Sequence changes in a nanobody against a clostridial Aha1-like protein

The target was the Activator of Hsp90 ATPase homologue 1/2-like C-terminal domain-containing protein from Clostridium swellfunianum. The site centred on one face of a helix and the loops beside it, and the binder was a 121-residue nanobody. Every structure and outcome described here was computed rather than measured, and stands as a plausible but unverified prediction.

Target sequence: MKTLTFETTILTTLEKLWSAWTCPELITKWFAPEANISPVVGGAFELFFDPSNKEHMTTKGCKIIEFNPYKTLSVTWKGPDDFENIMNKTPLTVVNVTFLEEGKLLKVKVAHCGFGDDKQWNDAINWHEIAWNGVLISLKDYLENNEGVCCCCS

Starting nanobody sequence: QVQLVESGGGLVQAGDSLRLSCAASGLPSSRRNLGWFRQAPGREREFVASILTGSPRSYGTDSVKGRFAISRDNAKNTMYLQMNSLKPEDTAVYYCAALPNPFPWIFGLYWGQGTQVTVSS

Structure prediction before any mutation:
């Protein structure tokens, strides 16, 4: 089993960073065009990357498995359609998001666990290396350059 | 259609520098994920660095941090990998790769043909 790890530092507040991940109205500003999030353990964590066809390219059916406000968010995950045969069957991969204060900056860390070791999994790993780095760059751009009124979803 | 063409590889000695280029065509003009991977003999292809177009920011893996820098010339639609202080363990075929849309979950990665970098001791 392999874990992919990604991190970035963002000049923001814990409240804004947490809300960007947990509030559906905010996550759609930087991650996916549409989202359904119920911010409790066992609640939905569903992103829809193709709003025209919600059966594809989605984390529909994924759940929050850890919810520690301002500290950790853990969710089950599904991959793109190309990897559905490995990523979208039980056991699902897991995405762990942690938030750490570093002086005036916030560090966000993403640990994506449960990748297998064969060639098909290696292709999924390569895909996610680019995708997650792009997602975190988008998050940093959103929070540092386009501050709006935060709508809390708690 | 997306086409990615790498150039700039070659044989160099440890401590040398090289600059790889990836000429890209057929990519949409909006936010796109571009990156470099490498594959050493007998190893799996591994991530080196990536950039999201439309952002000044980039990311590189720890093993090349401080030695390699990824950049892009938007006017030339070309991505670069500047490789400094090369080591024999950097010997690999280097590939550029693209996700053609910031939400391109419909397709897998697009790959270039690769360019060989060989670093002798």
């Amino acid at each position: 089993m392999k874990t992919l790890t990604f991190e970035t530092t963002i000049l923001t507040t814990l409240e804004k960073l947490w809300s960007a991940w947990t509030c559906p109205e905010l996550i759609t500003k930087w991650f996916a065009p549409e989202a359904n999030i119920s911010p409790v353990v066992g609640g939905a964590f569903e992103l829809f990357f193709d709003p025209s066809n919600k059966e594809h390219m989605t984390t529909k059916g994924c759940k929050i498995i850890e919810f520690n406000p301002y500290k950790t968010l853990s969710v089950t995950w599904k991959g793109p359609d190309d990897f559905e045969n490995i990523m979208n069957k039980t056991p699902l991969t897991v995405v762990n998001v942690t938030f750490l204060e570093e002086g005036k900056l916030l560090k966000v860390k993403v640990a994506h666990c449960g990748f297998g070791d064969d060639k098909q999994w290696n292709d999924a790993i390569n895909w996610h290396e680019i995708a997650w780095n792009g997602v975190l760059i988008s998050l940093k751009d959103y929070l540092e350059n386009n501050e709006g009124v935060c709508c809390c979803c708690s | 259609q997306v086409q990615l063409v790498e150039s700039g590889g070659g044989l160099v000695q440890a401590g040398d520098s090289l600059r790889l280029s990836c000429a890209a065509s057929g990519l949409p003009s909006s936010r796109r994920n571009l990156g470099w991977f490498r594959q050493a003999p007998g190893r799996e292809r591994e991530f080196v660095a990536s950039i999201l177009t439309g952002s000044p920011r980039s990311y590189g893996t720890d093993s090349v941090k401080g030695r390699f820098a990824i950049s892009r010339d938007n006017a030339k639609n070309t991505m670069y990998l500047q490789m400094n202080s090369l080591k024999p363990e950097d010997t690999a075929v280097y590939y550029c790769a693209a996700l053609p849309n910031p939400f391109p979950w419909i397709f897998g990665l697009y790959w270039g043909q690769g360019t060989q970098v060989t670093v002798s001791s």

Numbering runs sequentially along each chain and follows no antibody scheme. In the starting model, nanobody framework residues F37, F47 and W111 and CDR3 residues L99 and L109 covered the stretch of target helix from N126 to N133. CDR2 lay further along, around target I137, K140 and D141, while CDR3 also reached target F31, F49 and D82. This design was the first lead.

Trial 1. G35V and Y59N were made together, and the predicted verdict was a severely impaired binder. Nanobody G35 in CDR1 had only grazed target I130, and Y59 in CDR2 had rested against target N133. The variant could not be placed reliably, so there were no new contacts to read. Valine may have crowded the helix, or asparagine may have been too small to replace the ring.

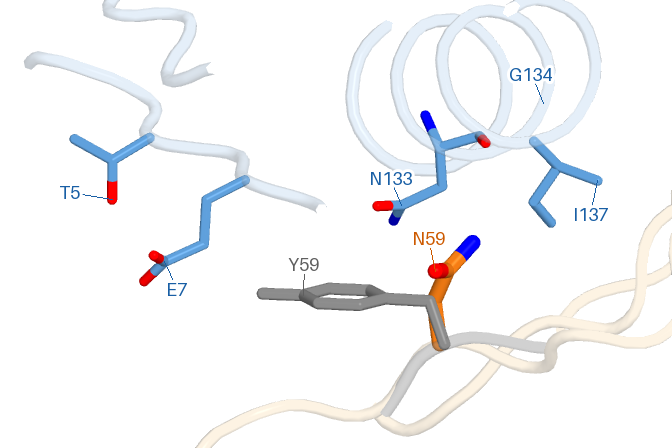
Y59N near target T5, E7, N133 and I137, with the variant laid onto the earlier pose, the old side chain gray, the new one orange and target residues blue. The close-ups each come from a single predicted structure, whose polar contacts are dashed; a bond that most other predictions lack is treated as absent in the text.

Trial 2. For binding, the G35D and F103W variant was predicted to be far poorer than the current lead, again with no dependable placement. Aspartate put a charge where glycine had approached the nonpolar target I130, and tryptophan enlarged a CDR3 ring that had touched target F31. Both substitutions at 35 had fared badly, suggesting little room there, although neither was made alone.

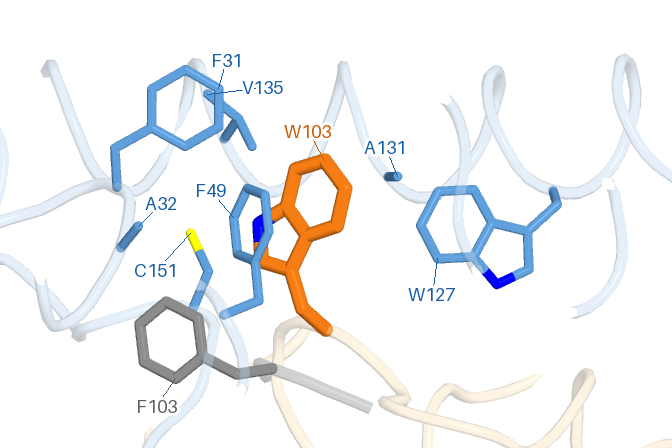
F103W among target F31, F49, W127 and C151.

Trial 3. Where L52I and G108E were made, the computed affinity slipped. In CDR2, the branched isoleucine met target G134 instead of I137. In CDR3, G108 had made a backbone hydrogen bond to target D82; glutamate lost it and brought a negative charge close to that aspartate. Repulsion plausibly contributed, and a new backbone hydrogen bond from nanobody F107 to target W127 did not make up the difference.

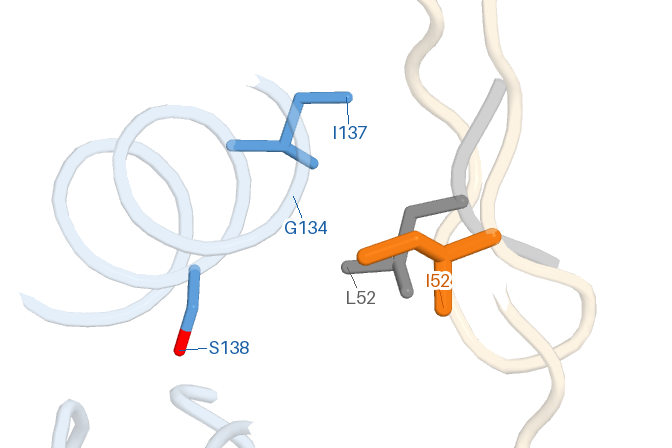
L52I beside target G134, I137 and S138.

Trial 4. In the model, S55H, G108P and L109F appeared to leave the nanobody much worse at binding, with no trustworthy pose. Nanobody S55 had hydrogen-bonded to target D141, G108 had bonded to D82, and L109 had nestled against N126, W127 and I130. Proline lacks a backbone NH and restricts the loop, while phenylalanine needs more room than leucine. Any of the three mutations could have been responsible.

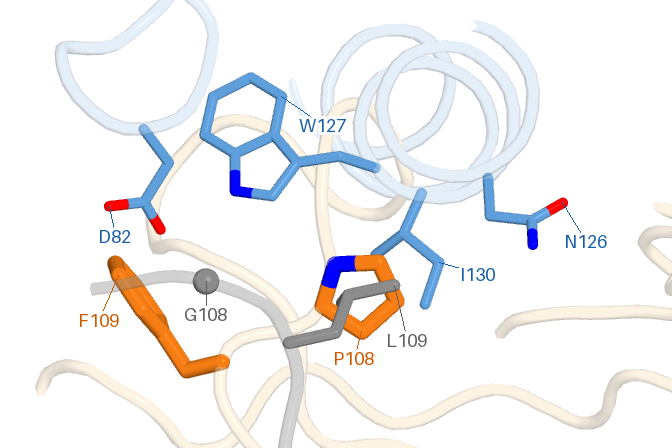
L109F and G108P near target D82, N126, W127 and I130, with the variant laid onto the earlier pose.

Trial 5. The predicted verdict on S55R with W105L was an impaired binder. Arginine replaced the serine's hydrogen bond with salt bridges to target D141 and E147 and leaned on I137, which nanobody R57 stopped touching. In CDR3, W105 had lain against target F49, whereas leucine found no lasting contact. Losing the large aromatic ring may have cost more than the salt bridges returned.

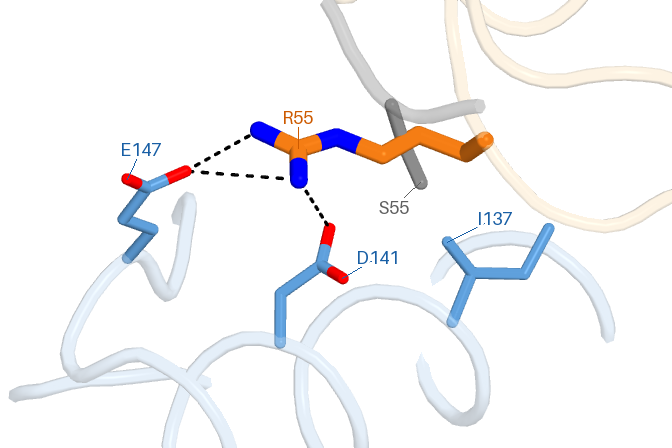
S55R with target I137, D141 and E147.

Trial 6. In modelled binding, the S58G and G108N variant was weaker. Glycine at 58 in CDR2 gave up a faint contact with target I137, and asparagine at 108 only brushed D82 and F83, without the former backbone bond. Hydrogen bonds appeared from nanobody N33 to the backbone of target I130 and from the F107 backbone to target W127, to no net benefit. Since asparagine is neutral, repulsion could not be a general explanation for trouble at 108; the loop may have needed glycine's compactness or flexibility.

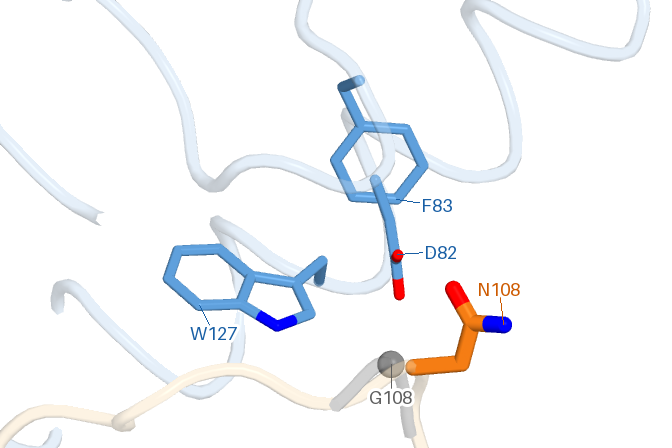
G108N near target D82, F83 and W127.

Trial 7. With I106V, G108D and L109V in CDR3, predicted affinity dropped steeply, and no convincing complex emerged. Nanobody I106 had been only marginally in touch with target M57, so the other two mutations were the likelier causes. Aspartate introduced an acid where G108 had bonded to target D82, and valine shortened the side chain that had reached N126, W127 and I130.

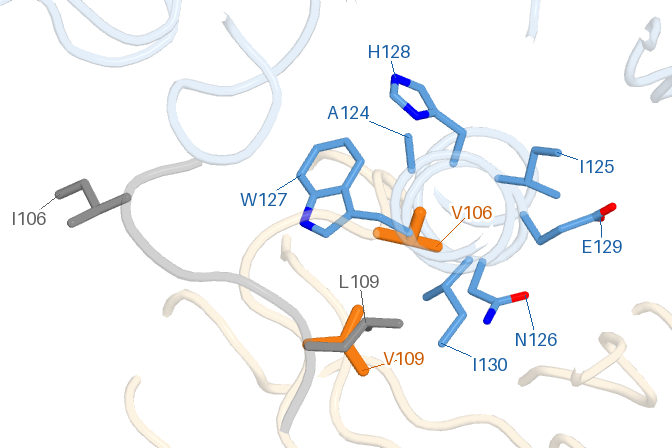
L109V and I106V with target helix residues A124 to I130, the variant laid onto the earlier pose.

Trial 8. The model suggested that S58W, N101L and I106P left the nanobody better at binding. In CDR3, N101 had made no persistent contact, but leucine settled against C151 in the target's cysteine-rich tail, and nanobody F103 picked up C152. Tryptophan at 58 still only skimmed target I137, and proline at 106 traded a faint contact with M57 for one with D82. Nonpolar contact with the tail was the most visible gain, though no mutation was isolated. All three were carried into the new lead.

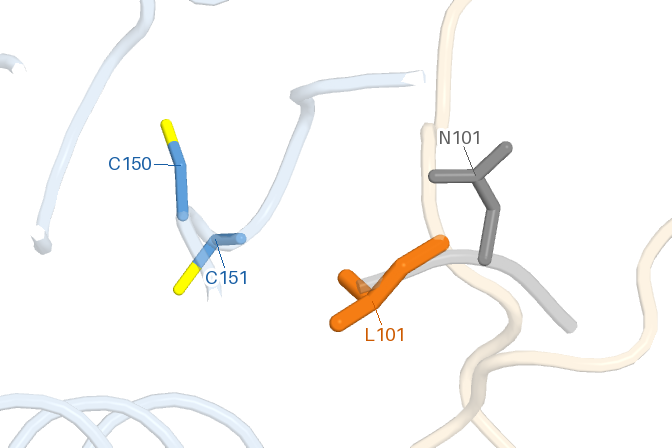
N101L beside target C150 and C151.

Trial 9. For N33W, F103R and P106F, the computed verdict was a badly impaired binder. In CDR1, N33 had touched target I130, and tryptophan spread further, over A131, G134 and C151. Meanwhile nanobody L101 lost C151, perhaps displaced by the indole. F103 had contacted target F49, M57 and C152, a largely nonpolar patch that arginine did not hold, and F106 remained as marginal against D82 as proline had been.

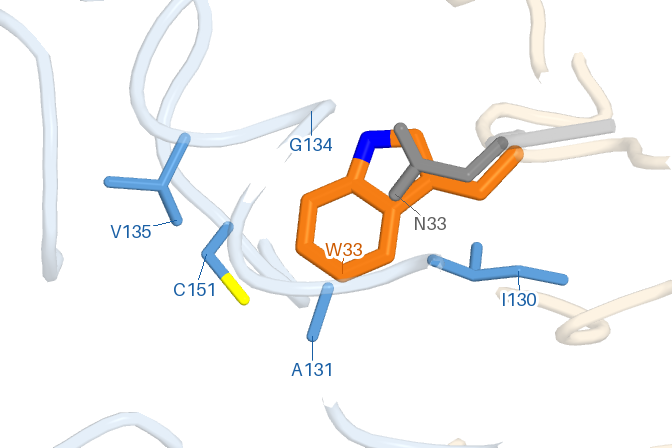
N33W against target I130, A131, G134 and C151.

Trial 10. As for N33W and P106F without the arginine, predicted binding was poorer than the current lead's. Nanobody W33 covered target I130 and G134, F106 lost even the slight contact with D82, and P104 gained target D50. These contacts did not readily explain the decline. It was smaller than in trial 9, however, so F103R appeared harmful in this particular background.

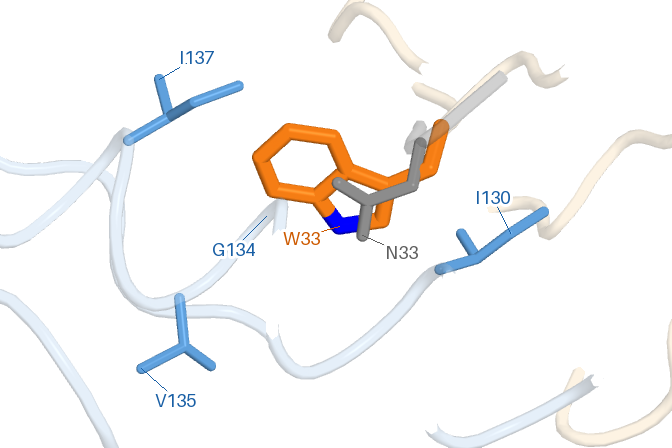
N33W with target I130, G134, V135 and I137.

Trial 11. When R57Q and F103R were made, the computed affinity climbed. Nanobody R57 had formed salt bridges with target D141 and E144, but had also sat close to the like-charged K140. Glutamine kept the contacts with I137 and K140 while shedding both the bridges and the repulsion. R103 again found no steady partner and L101 lost target C151, while nanobody R31 gained a hydrogen bond to the backbone of target E147. Relief of the charge conflict was a reasonable explanation, but R57Q was not tested alone, and F103R may have behaved differently here. Both passed into the new lead.

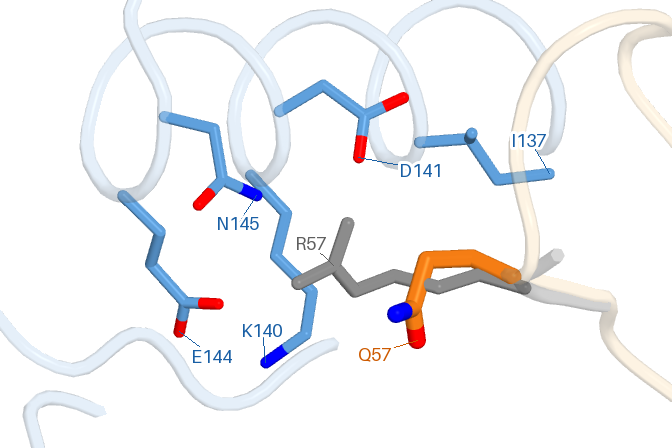
R57Q near target I137, K140, D141 and E144.

Trial 12. In this model, Y59K, L99N and L101F seemed to make the nanobody worse at binding, and its pose shifted. Y59, by now hydrogen-bonded to target T8 and lying against N133 and I137, gave way to a lysine that bonded to the T5 backbone and paired with E129. Asparagine at 99 kept target I130 but lost leucine's contacts with W127 and A131. F101 spread across target G134, V135, S138 and the tail, where leucine had just brushed C153. Nanobody E44 and R45 gained contacts, while S55 and Q57 lost theirs. The additions apparently did not repay the weakened hold at 99 and in CDR2.

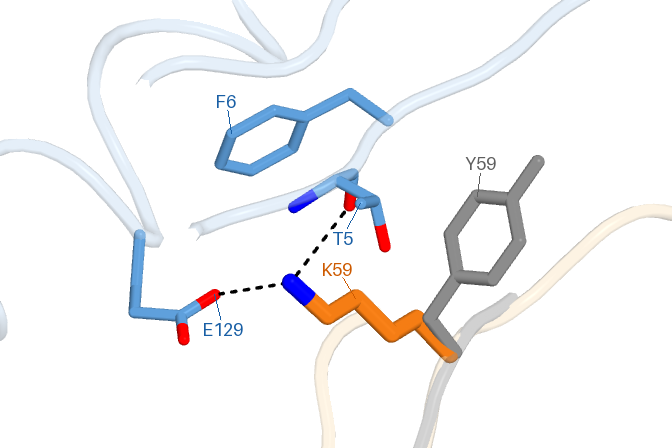
Y59K with target T5, F6 and E129, the old binder laid onto the new pose.

Trial 13. L52I with the reversion L101N drew a predicted verdict of impaired binding. Nanobody L52 had reached target I137, S138 and V149; isoleucine kept I137 and, as in trial 3, moved toward G134. N101 actually engaged the tail more than leucine had, touching C152 and C153 and hydrogen-bonding to the C153 backbone. That cast suspicion on isoleucine's shape, although burying a polar amide could also have carried a cost.

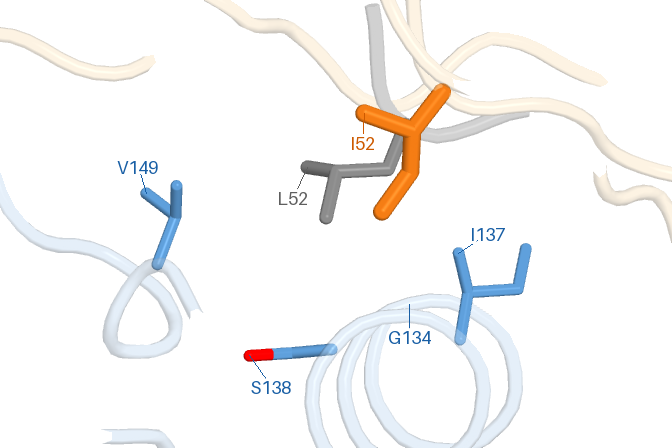
L52I among target G134, I137, S138 and V149.

Trial 14. In binding terms, the L101F and L109H variant was predicted to be greatly weakened, and its position on the target was unresolved. L101 had only a light contact with target C153, and F101 had been accommodated in trial 12. The stronger suspect was therefore histidine, a polar ring replacing the leucine against target N126, W127 and I130.

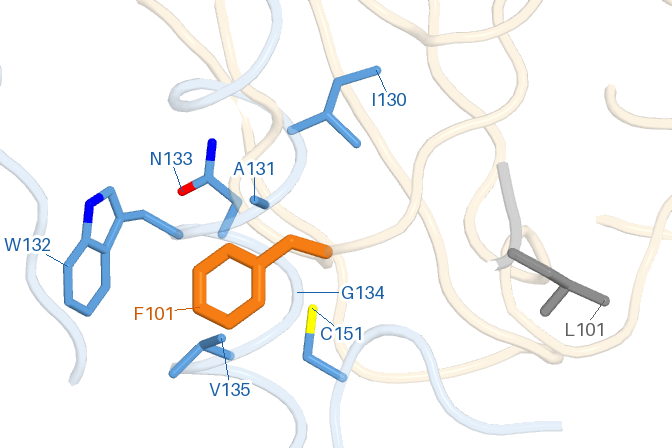
L101F near target I130, A131, G134, V135 and C151, with the variant laid onto the earlier pose.

Trial 15. Once N33L and P106F were made, modelled affinity rose, with a shift in pose. Leucine at 33 added target G134 to the existing I130 contact, and F106 lay against D50 and M57 where proline had scarcely reached D82. Nanobody F47 gained target I130, S50 hydrogen-bonded to N133, and P102 paired backbone to backbone with C152. The hydrogen bonds from nanobody R31, S55 and G108 disappeared. Since P106F had also accompanied W33 in trials 9 and 10, leucine may have been the better size for this helix face, though the backgrounds differed. Both mutations entered the new lead.

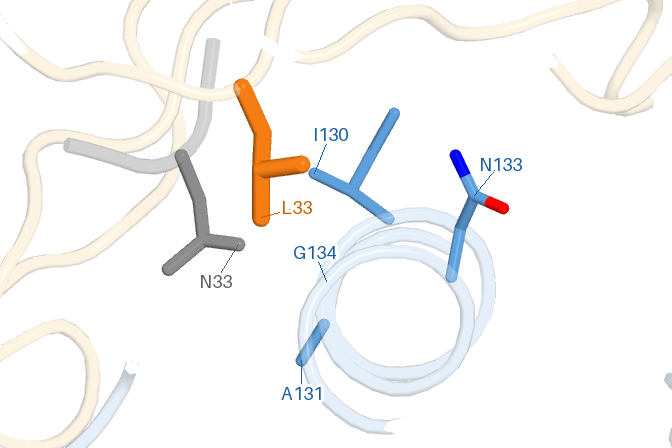
N33L against target I130, A131, N133 and G134.

Trial 16. By the model's account, L99F, P102I and G108P left the nanobody far worse at binding. Phenylalanine at 99 retained target W127 but lost I130 and A131, and nanobody F47 also came off I130. Isoleucine at 102 lost the backbone hydrogen bonds to target C152 and C153, perhaps because proline had held the loop in the required shape. Position 108 was peripheral both before and after. The contacts suggested a loosened grip on helix and tail together.

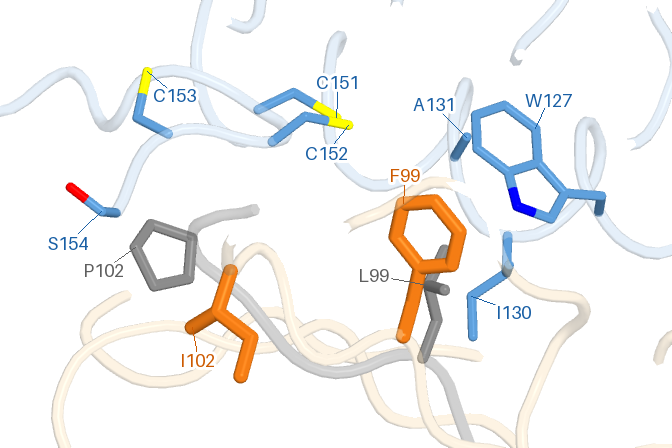
L99F and P102I with target W127, I130, A131 and tail residues C151 to S154.

The best design overall came from trial 15. It carried N33L, R57Q, S58W, N101L, F103R and I106F, and was predicted to bind far better than the start, with a confidently modelled interface.

Final nanobody sequence: QVQLVESGGGLVQAGDSLRLSCAASGLPSSRRLLGWFRQAPGREREFVASILTGSPQWYGTDSVKGRFAISRDNAKNTMYLQMNSLKPEDTAVYYCAALPLPRPWFFGLYWGQGTQVTVSS

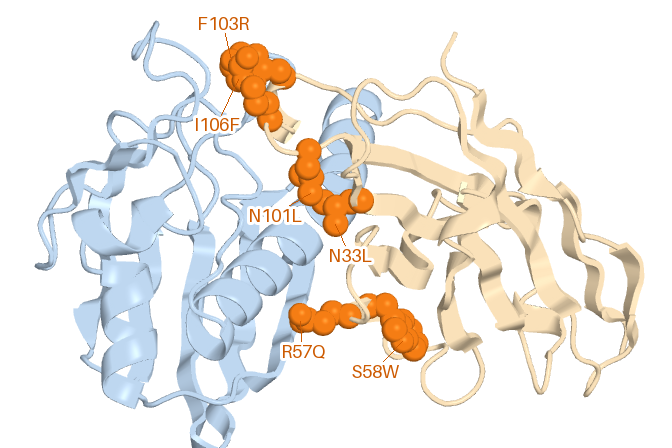
The whole final complex, with the target pale blue, the binder pale orange and side chains that differ from the start as orange spheres.

For this target, the predictions favored a close nonpolar fit around helix residues W127 and I130. Nanobody leucines at 33, 99 and 109 supplied it, with aromatic framework residues F37, F47 and W111 alongside. Further along the helix, they favored S50 hydrogen-bonding to target N133, L52 against I137 and a neutral glutamine at 57 beside K140, with Y59 reaching the strand at T5 and F6. In CDR3, large rings at 105 and 106 covered the target loops around F49, D50 and M57, while L101, P102 and P104 held the cysteine-rich tail, P102 through its backbone.

The predictions argued against replacing nanobody G35 or G108, altering the leucines at 52, 99 or 109, shrinking W105, or putting tryptophan at 33. Because mutations always came in groups, these preferences remained inferences. Added salt bridges or broader contact did not by themselves improve predicted binding, and the favored designs kept the central helix snugly covered while CDR3 reached toward the tail.